Q: The target is the SET domain of human histone-lysine N-methyltransferase SETD2.

Target sequence: ADVEVILTEKKGWGLRAAKDLPSNTFVLEYCGEVLDHKEFKARVKEYARNKNIHYYFMALKNDEIIDATQKGNCSRFMNHSCEPNCETQKWTVNGQLRVGFFTTKLVPSGSELTFDYQ

Starting minibinder sequence: MKITINLIRKKSGKYKIDVIVREGKNVNIMTIPMDTPEEQYTIFKLILEGFQGEDIEELEINVPPGPMKEKFIKLAKEFGVPEENIKVN

Predicted starting complex, target first:
């Protein structure tokens, strides 16, 4: 892909553009398990009993919640920004709904790719 | 276990819920961003329902000011959260 994982000066991981990325360019799939409401409730209960773990979900439209905790592809390395250059969009691949990160503006080569997690 | 649920309106204008679960020295955190206050209400309700039947020593709810405030407070009270444990921040 046109992105690369980097180790930042602060010793946290990040993602950066490997070349200029025009606006609305697919960056990376947001990998996670799509849950309905019943599954999400069960996960809240299960996760509350674990030890010293930080769990990440993402609420989507209506009845879908993504649990991104268990699967880290490169998307988990995308850092937060209050002025992000990426957003999530839904798209269909072979009849299956998926979530991808897409640029929202031109991202020059070498620039860090960011998303608003907060 | 001791639980804190923070209902937050972010500076970006979007929303999130942080669920902090403490058991002795252990801390688990669940972070759930979303786009709208209606989604925040729905997810908050699901979180409360997920904790039903658990042995909860303390449950604290931090509610943002604004138009959804009373709905969040009402829901927390329906779950049995004492009024002194529901705070507006």
């Amino acid at each position: 892909a046109d992105v690369e994982v980097i180790l930042t000066e602060k010793k946290g991981w990040g993602l950066r553009a490997a070349k200029d990325l025009p606006s609305n360019t697919f960056v990376l799939e947001y990998c996670g398990e799509v849950l309905d409401h019943k599954e999400f409730k069960a996960r809240v209960k299960e996760y509350a009993r674990n030890k010293n773990i930080h769990y990440y979900f993402m609420a989507l439209k209506n009845d879908e919640i993504i649990d991104a905790t268990q699967k880290g592809n490169c998307s988990r390395f995308m850092n937060h920004s209050c002025e992000p250059n990426c957003e999530t969009q839904k798209w269909t691949v072979n009849g299956q709904l998926r979530v991808g990160f897409f640029t929202t503006k031109l991202v020059p080569s070498g620039s860090e790719l960011t998303f608003d997690y907060q | 276990m001791k639980i804190t649920i923070n209902l937050i309106r972010k500076k970006s204008g979007k929303y999130k819920i942080d669920v902090i679960v403490r058991e002795g020295k252990n801390v688990n955190i669940m972070t759930i961003p979303m786009d709208t206050p209606e989604e925040q209400y729905t997810i908050f309700k699901l979180i409360l329902e997920g904790f039903q039947g658990e042995d909860i020593e303390e449950l604290e709810i931090n509610v943002p000011p604004g138009p959804m405030k009373e709905k969040f407070i009402k829901l927390a009270k329906e779950f049995g959260v004492p009024e002194e444990n529901i705070k507006v921040n």

A: All structures and binding effects here are computed predictions that only experiments could confirm.

Q: Binder Asn28, on the third strand, hydrogen-bonds to the target backbone at Ala48 and from Asn50 through Ile53, and rests against Asn50 and Lys51. Does the N28T mutant retain less affinity than the starting design?

A: No, it is predicted to hold more, and it becomes the best design so far. Thr28 keeps only the bonds to target Asn50 and Asn52, but now packs against Tyr55. A compact, beta-branched side chain probably suits this strand, which pairs with a strand of the target.

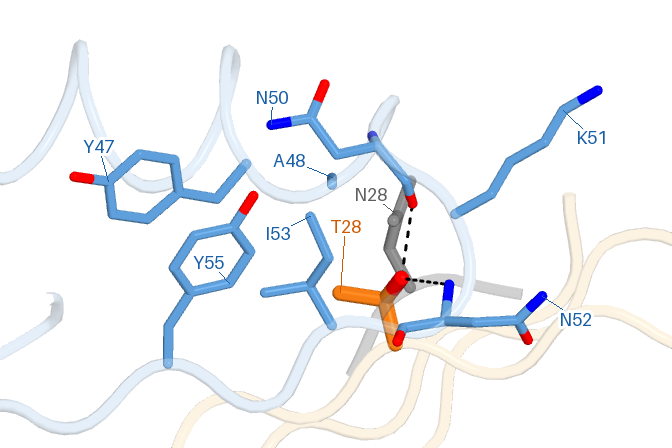
N28T, with the old side chain gray, the new one orange, and target residues including Asn50, Asn52 and Tyr55 blue. Only one of the repeated predictions is pictured each time, with dashes for its possible hydrogen bonds; the description keeps to bonds found in a majority of the models.

Q: Farther along that strand, binder Pro33 touches target Met58 and shares a backbone hydrogen bond with Ala59. How does P33W look for binding?

A: Mildly promising: predicted binding improves slightly, and the substitution is kept. Trp33 lies against target Tyr30, Tyr56, Met58, Phe115 and Tyr117, and adds a backbone bond to Phe57. The ring may help, but the gain could simply come from replacing proline, which has no backbone NH to offer in strand pairing.

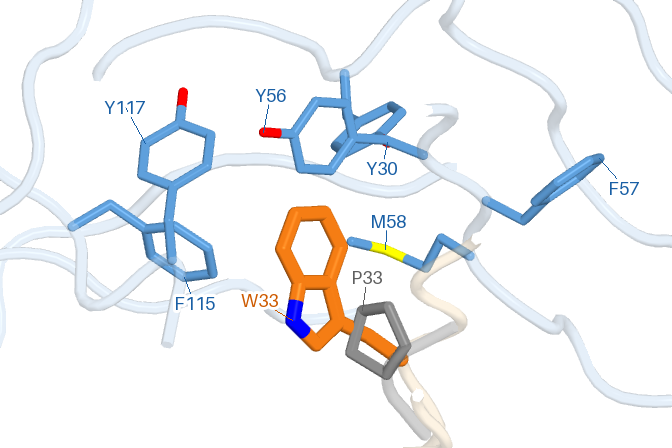
P33W among target Tyr30, Tyr56, Phe57, Met58, Phe115 and Tyr117.

Q: Binder Ile29 pairs its backbone with target Ile53 and Tyr55 and leans on His54. Binder Gly50, in the first helix, only grazes target Lys41 and Lys45. Is binding increased, decreased or unchanged with I29T+G50A?

A: About unchanged in the prediction, so neither is kept. Thr29 has the same partners as isoleucine. Ala50 reaches target Lys41 and Val44, while binder Ile47 loses its contact with Val44. The substitutions could each be neutral, or could offset one another.

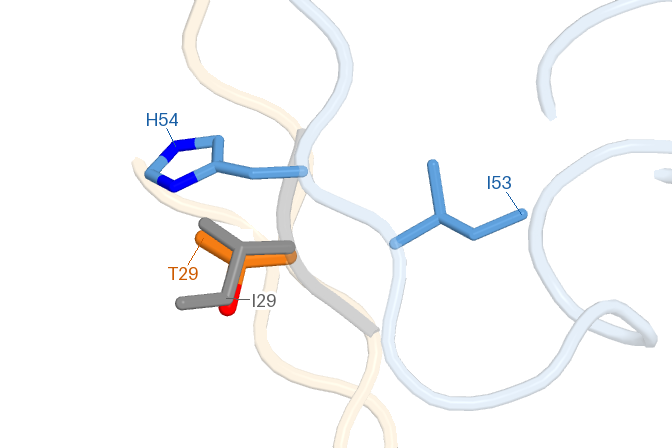
I29T beside target Ile53 and His54.

Q: Binder Asn26, early in the third strand, touches target Lys51 and hydrogen-bonds to Asn52. In the binder's helix, Leu46 meets target His37, Phe40 and Lys41. How would N26S+L46W change engagement with the target?

A: It leaves modelled engagement about the same and is set aside. Ser26 still touches target Lys51 and bonds to the Asn52 backbone. Trp46 extends to target Asp63 and Ile65, but binder Ile43 comes away from target Ala59 and Ile65, so the bigger ring may merely trade one patch of packing for another.

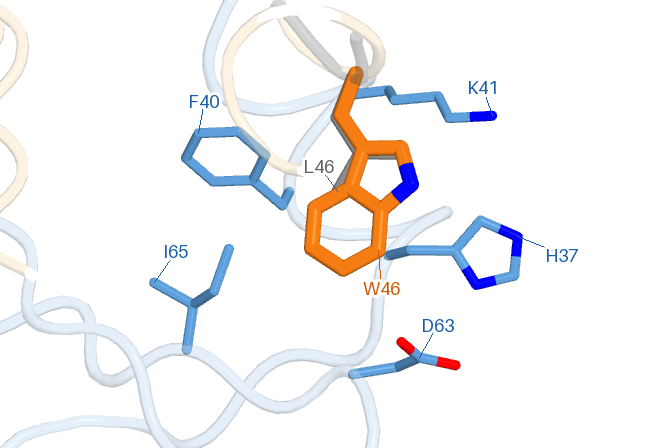
L46W with target His37, Phe40, Lys41, Asp63 and Ile65.

Q: Binder Trp33 covers target Met58 and the aromatic residues around it. Does W33N reduce affinity?

A: No, predicted affinity stays about level, and Trp33 remains in the best design so far. Asn33 gives up the ring's packing, hydrogen-bonds to target Tyr56, and preserves the backbone bonds to Phe57 and Ala59. This suggests that backbone pairing matters more here than side-chain bulk.

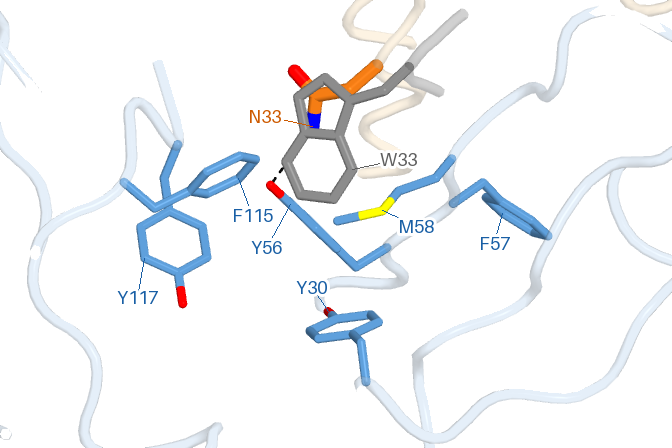
W33N with target Tyr56, Phe57, Met58 and nearby aromatic residues.

Q: On the binder's first strand, Lys10 bonds to the backbone of target Asp116. On its second, Lys16 touches target Gln118 and bonds to its backbone. Does K10Q+K16L retain less affinity than the best design so far?

A: Yes, it is predicted to retain less, and it is dropped. Gln10 bonds to target Asp116 and Gln118, while Leu16 lies against Tyr117 and Gln118 with no hydrogen bond. Binder Lys14 also loses its bond to target Thr88. Losing these polar links or the positive charge may be the cost, but neither substitution can be singled out.

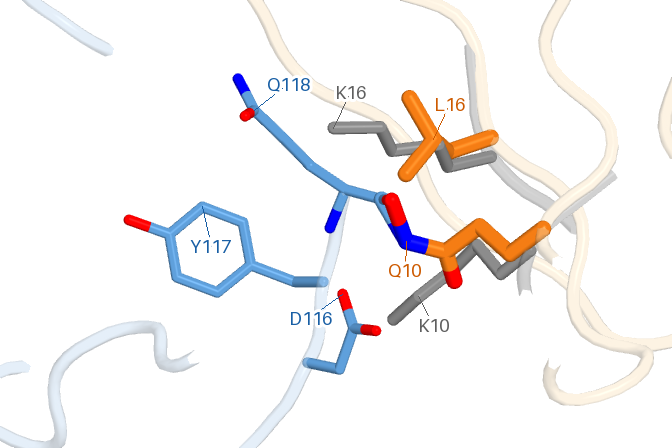
K10Q+K16L beside target Asp116, Tyr117 and Gln118.

Q: Binder Trp33 still sits on the target's patch around Met58, and binder Gly50 hardly reaches target Lys41 and Lys45. How does W33N+G50A look?

A: Modestly promising: computed binding improves slightly, and both join Thr28 in the best design so far. Asn33 keeps the backbone pairing with target Phe57 and Ala59, and Ala50 settles against target Lys41 and Val44. Since W33N alone is neutral, alanine plausibly helps by filling a small gap and steadying the helix. However, I29T+G50A shows no gain, so any benefit seems to depend on context.

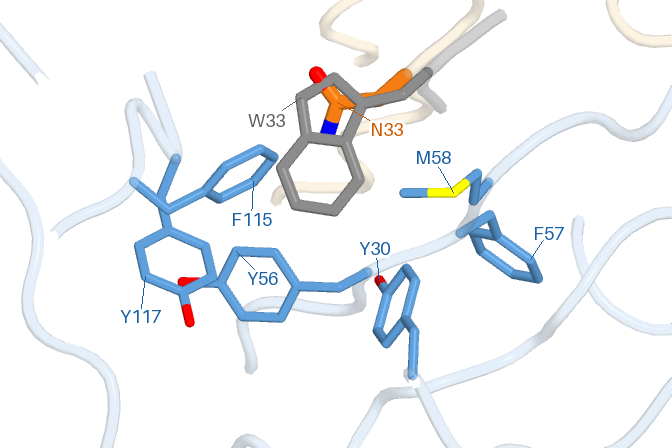
W33N amid target Tyr30, Tyr56, Phe57, Met58, Phe115 and Tyr117.

Q: Binder Thr28 bonds to the backbone of target Asn50 and Asn52 and contacts Tyr55. How would you classify the effect of T28V?

A: Predicted binding is essentially unchanged, so threonine stays. Val28 cannot make those side-chain hydrogen bonds, yet it nestles against target Asn50, Lys51, Ile53 and Tyr55. Valine and threonine have nearly the same shape, which apparently counts for more than the hydroxyl.

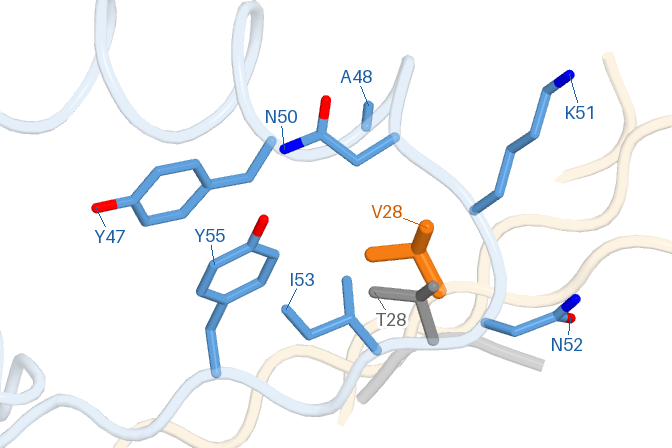
T28V with target Asn50, Lys51, Asn52, Ile53 and Tyr55.

Q: In the binder's helix, Ile43 contacts target Phe40, Ala59 and Ile65, and Ala50 contacts target Lys41 and Val44. How would I43M+A50Q change engagement?

A: It is expected to weaken engagement and is not carried forward. Met43 keeps the same partners, while Gln50 adds contact with target Lys45 and a bond to the Lys41 backbone. Binder Glu54 loses its salt bridge to target Arg49. Long, flexible side chains may fit this helix face less well, though the contacts don't reveal which substitution is responsible.

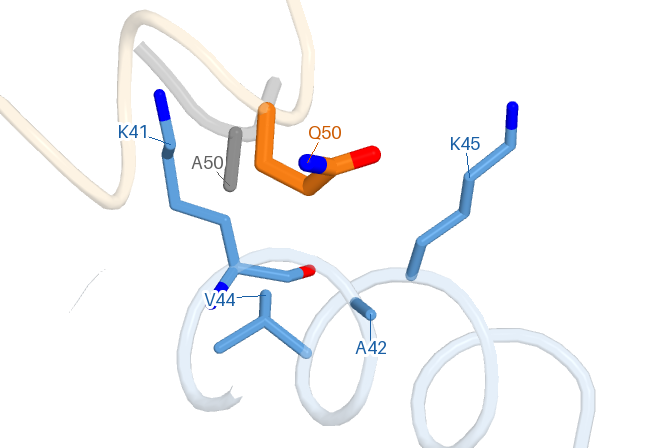
A50Q beside target Lys41, Ala42, Val44 and Lys45.

Q: Binder Met34, at the end of the third strand, only brushes target Ala59. Does M34T reduce affinity?

A: Yes, it reduces predicted affinity, so methionine stays. Thr34 has just as little contact with the target. At the strand's other end, binder Asn26 and Thr28 lose hydrogen bonds to target Asn52. The local contacts don't explain the result; methionine may support the binder's own fold or the strand's placement.

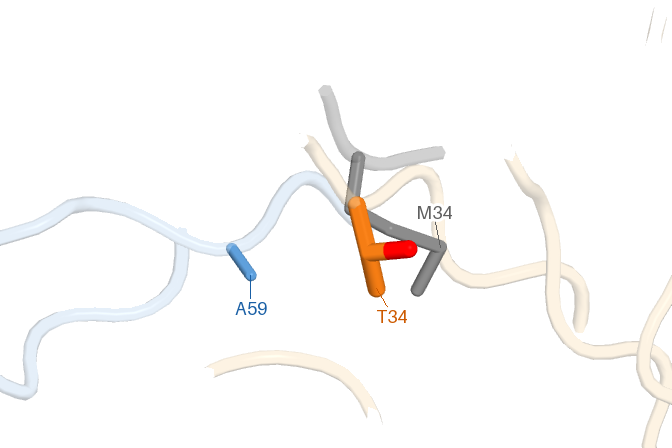
M34T near target Ala59.

Q: Binder Lys10 now makes only glancing contact with target Asp116 and Gln118. Does the K10L mutant retain less affinity?

A: No, it is predicted to retain about the same, and it is not adopted. Leu10 rests on target Gln118, while binder Ser12 and Asn33 gain bonds to target Asp116 and Tyr117, respectively. The charge at position 10 seems dispensable in this design.

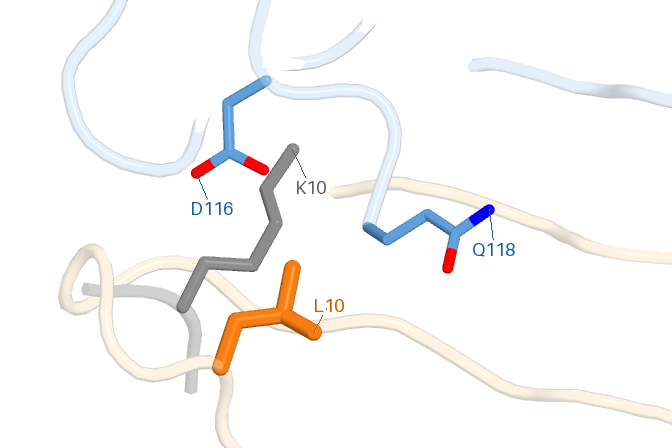
K10L near target Asp116 and Gln118.

Q: Binder Met1, at the chain's tip, skims target Ala48, and binder Thr28 sits against target Tyr55 while bonding to Asn50 and Asn52. How does M1E+T28Y look?

A: Very poor: predicted binding deteriorates sharply, and the mutant is discarded. No reliable bound arrangement emerges, so there are no new contacts to describe. Tyrosine might crowd the space that threonine occupies, but this pair alone cannot separate the substitutions.

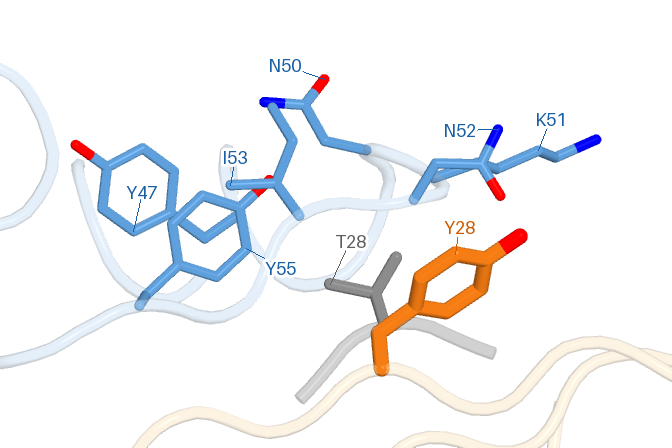
T28Y with target Tyr47, Asn50, Lys51, Asn52, Ile53 and Tyr55.

Q: Take M1E alone, changing only the binder residue that skims target Ala48. Is binding increased, decreased or unchanged?

A: Roughly unchanged, as computed, so Met1 stays. Glu1 makes no lasting contact with the target. That points to T28Y as the likely cause of the preceding large loss, perhaps because its ring cannot fit beside the target's loop at Asn50 to Asn52.

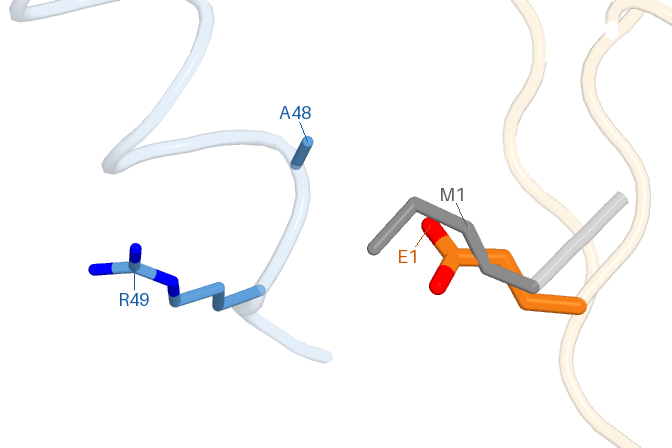
M1E near target Ala48 and Arg49.

Q: Binder Ile43 lies on target Phe40, Ala59 and Ile65, and binder Glu49, in the same helix, forms a salt bridge with target Lys41. How would I43Y+E49Y change engagement?

A: It leaves predicted engagement much as it is, and neither is kept. Tyr43 meets the same residues as isoleucine, while Tyr49 loses the salt bridge and scarcely reaches target Lys41. Position 43 appears to have room for a ring, and the bridge is either minor or compensated for.

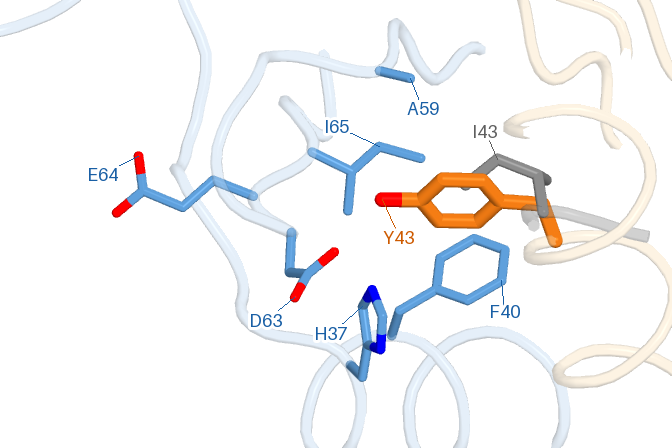
I43Y with target His37, Phe40, Ala59 and Ile65.

Q: Binder Ile29 pairs with target Ile53 and Tyr55, with its side chain on His54. Does I29W reduce affinity?

A: No, modelled affinity holds about steady, and isoleucine stays. Trp29 makes the same backbone bonds and also leans on target His54. As with threonine here, the position seems to work mainly through its backbone.

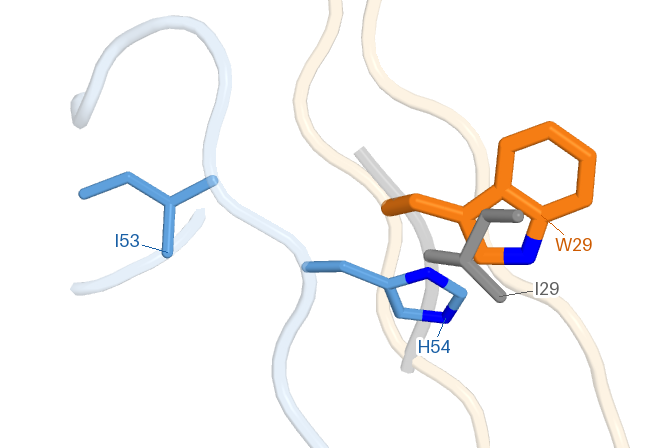
I29W beside target Ile53 and His54.

Q: I29W+E49D combines that substitution over target His54 with a shortening of binder Glu49, the salt-bridge partner of target Lys41. Does this mutant retain less affinity?

A: No, it is expected to retain about the same, and the best design so far stands. Trp29 again preserves the strand contacts, while Asp49 falls short of bridging to target Lys41. Because I29W alone is also neutral, that bridge probably contributes little.

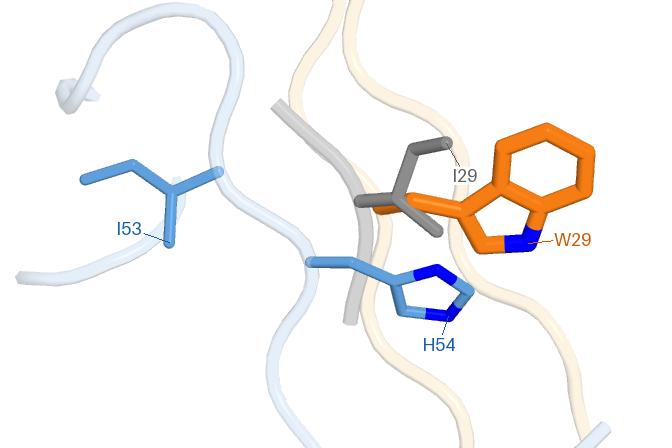
I29W, from I29W+E49D, with target Ile53 and His54.

Q: Binder Asn26 touches target Lys51 and Asn52 and hydrogen-bonds to the latter. How does N26D look?

A: Unremarkable, with predicted binding about unchanged, so asparagine stays. Asp26 keeps those contacts and adds a salt bridge to target Lys51, while binder Glu54 loses its bridge to target Arg49. Surface charge pairs compete with water, which may explain why the new one brings no clear gain.

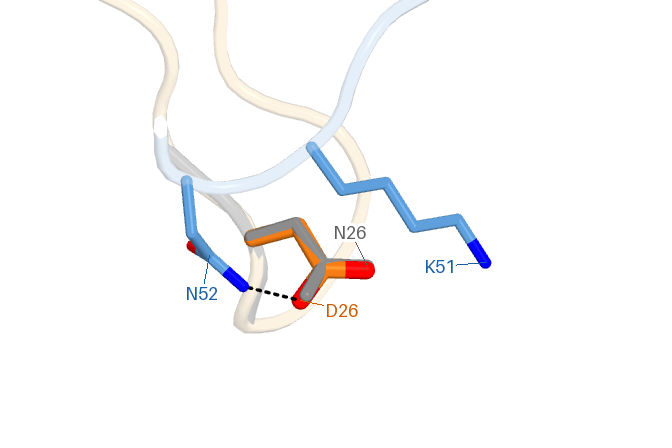
N26D beside target Lys51 and Asn52.

Q: Which design is best overall?

A: The one carrying N28T+P33N+G50A. It is predicted to bind far better than the starting design, with moderate confidence in the modelled interface.

Its sequence: MKITINLIRKKSGKYKIDVIVREGKNVTIMTINMDTPEEQYTIFKLILEAFQGEDIEELEINVPPGPMKEKFIKLAKEFGVPEENIKVN

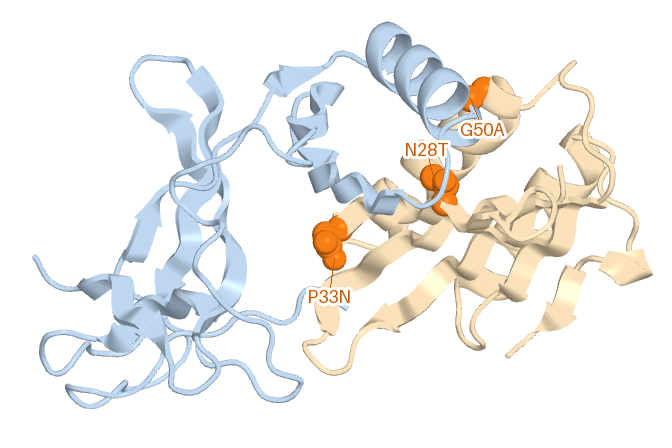
The final complex, with the target pale blue, the binder pale orange, and the side chains changed by N28T+P33N+G50A as orange spheres.

Q: What does this target want from a binder?

A: The predictions favor a binder strand, Val27 through Asn33, whose backbone pairs with the target from Asn52 to Ala59. Binder position 28 wants a small, beta-branched residue, threonine or valine. Position 33 accepts asparagine or tryptophan, both with a backbone NH, and position 29 tolerates varied sizes. Binder Met30 and Ile32, never varied, supply hydrophobic packing around target Phe57.

Beside the strand, the binder's helix presents nonpolar Ile43, Leu46, Ile47 and Phe51 to the surface around target Phe40, Val44 and Ala48, with alanine tentatively favored at position 50. The predictions argue against a bulky ring at binder position 28, proline at 33 and threonine in place of Met34, and against the pairs K10Q+K16L and I43M+A50Q. Larger aromatics at 29, 43 or 46 and an extra surface salt bridge bring no clear predicted benefit in these mutants.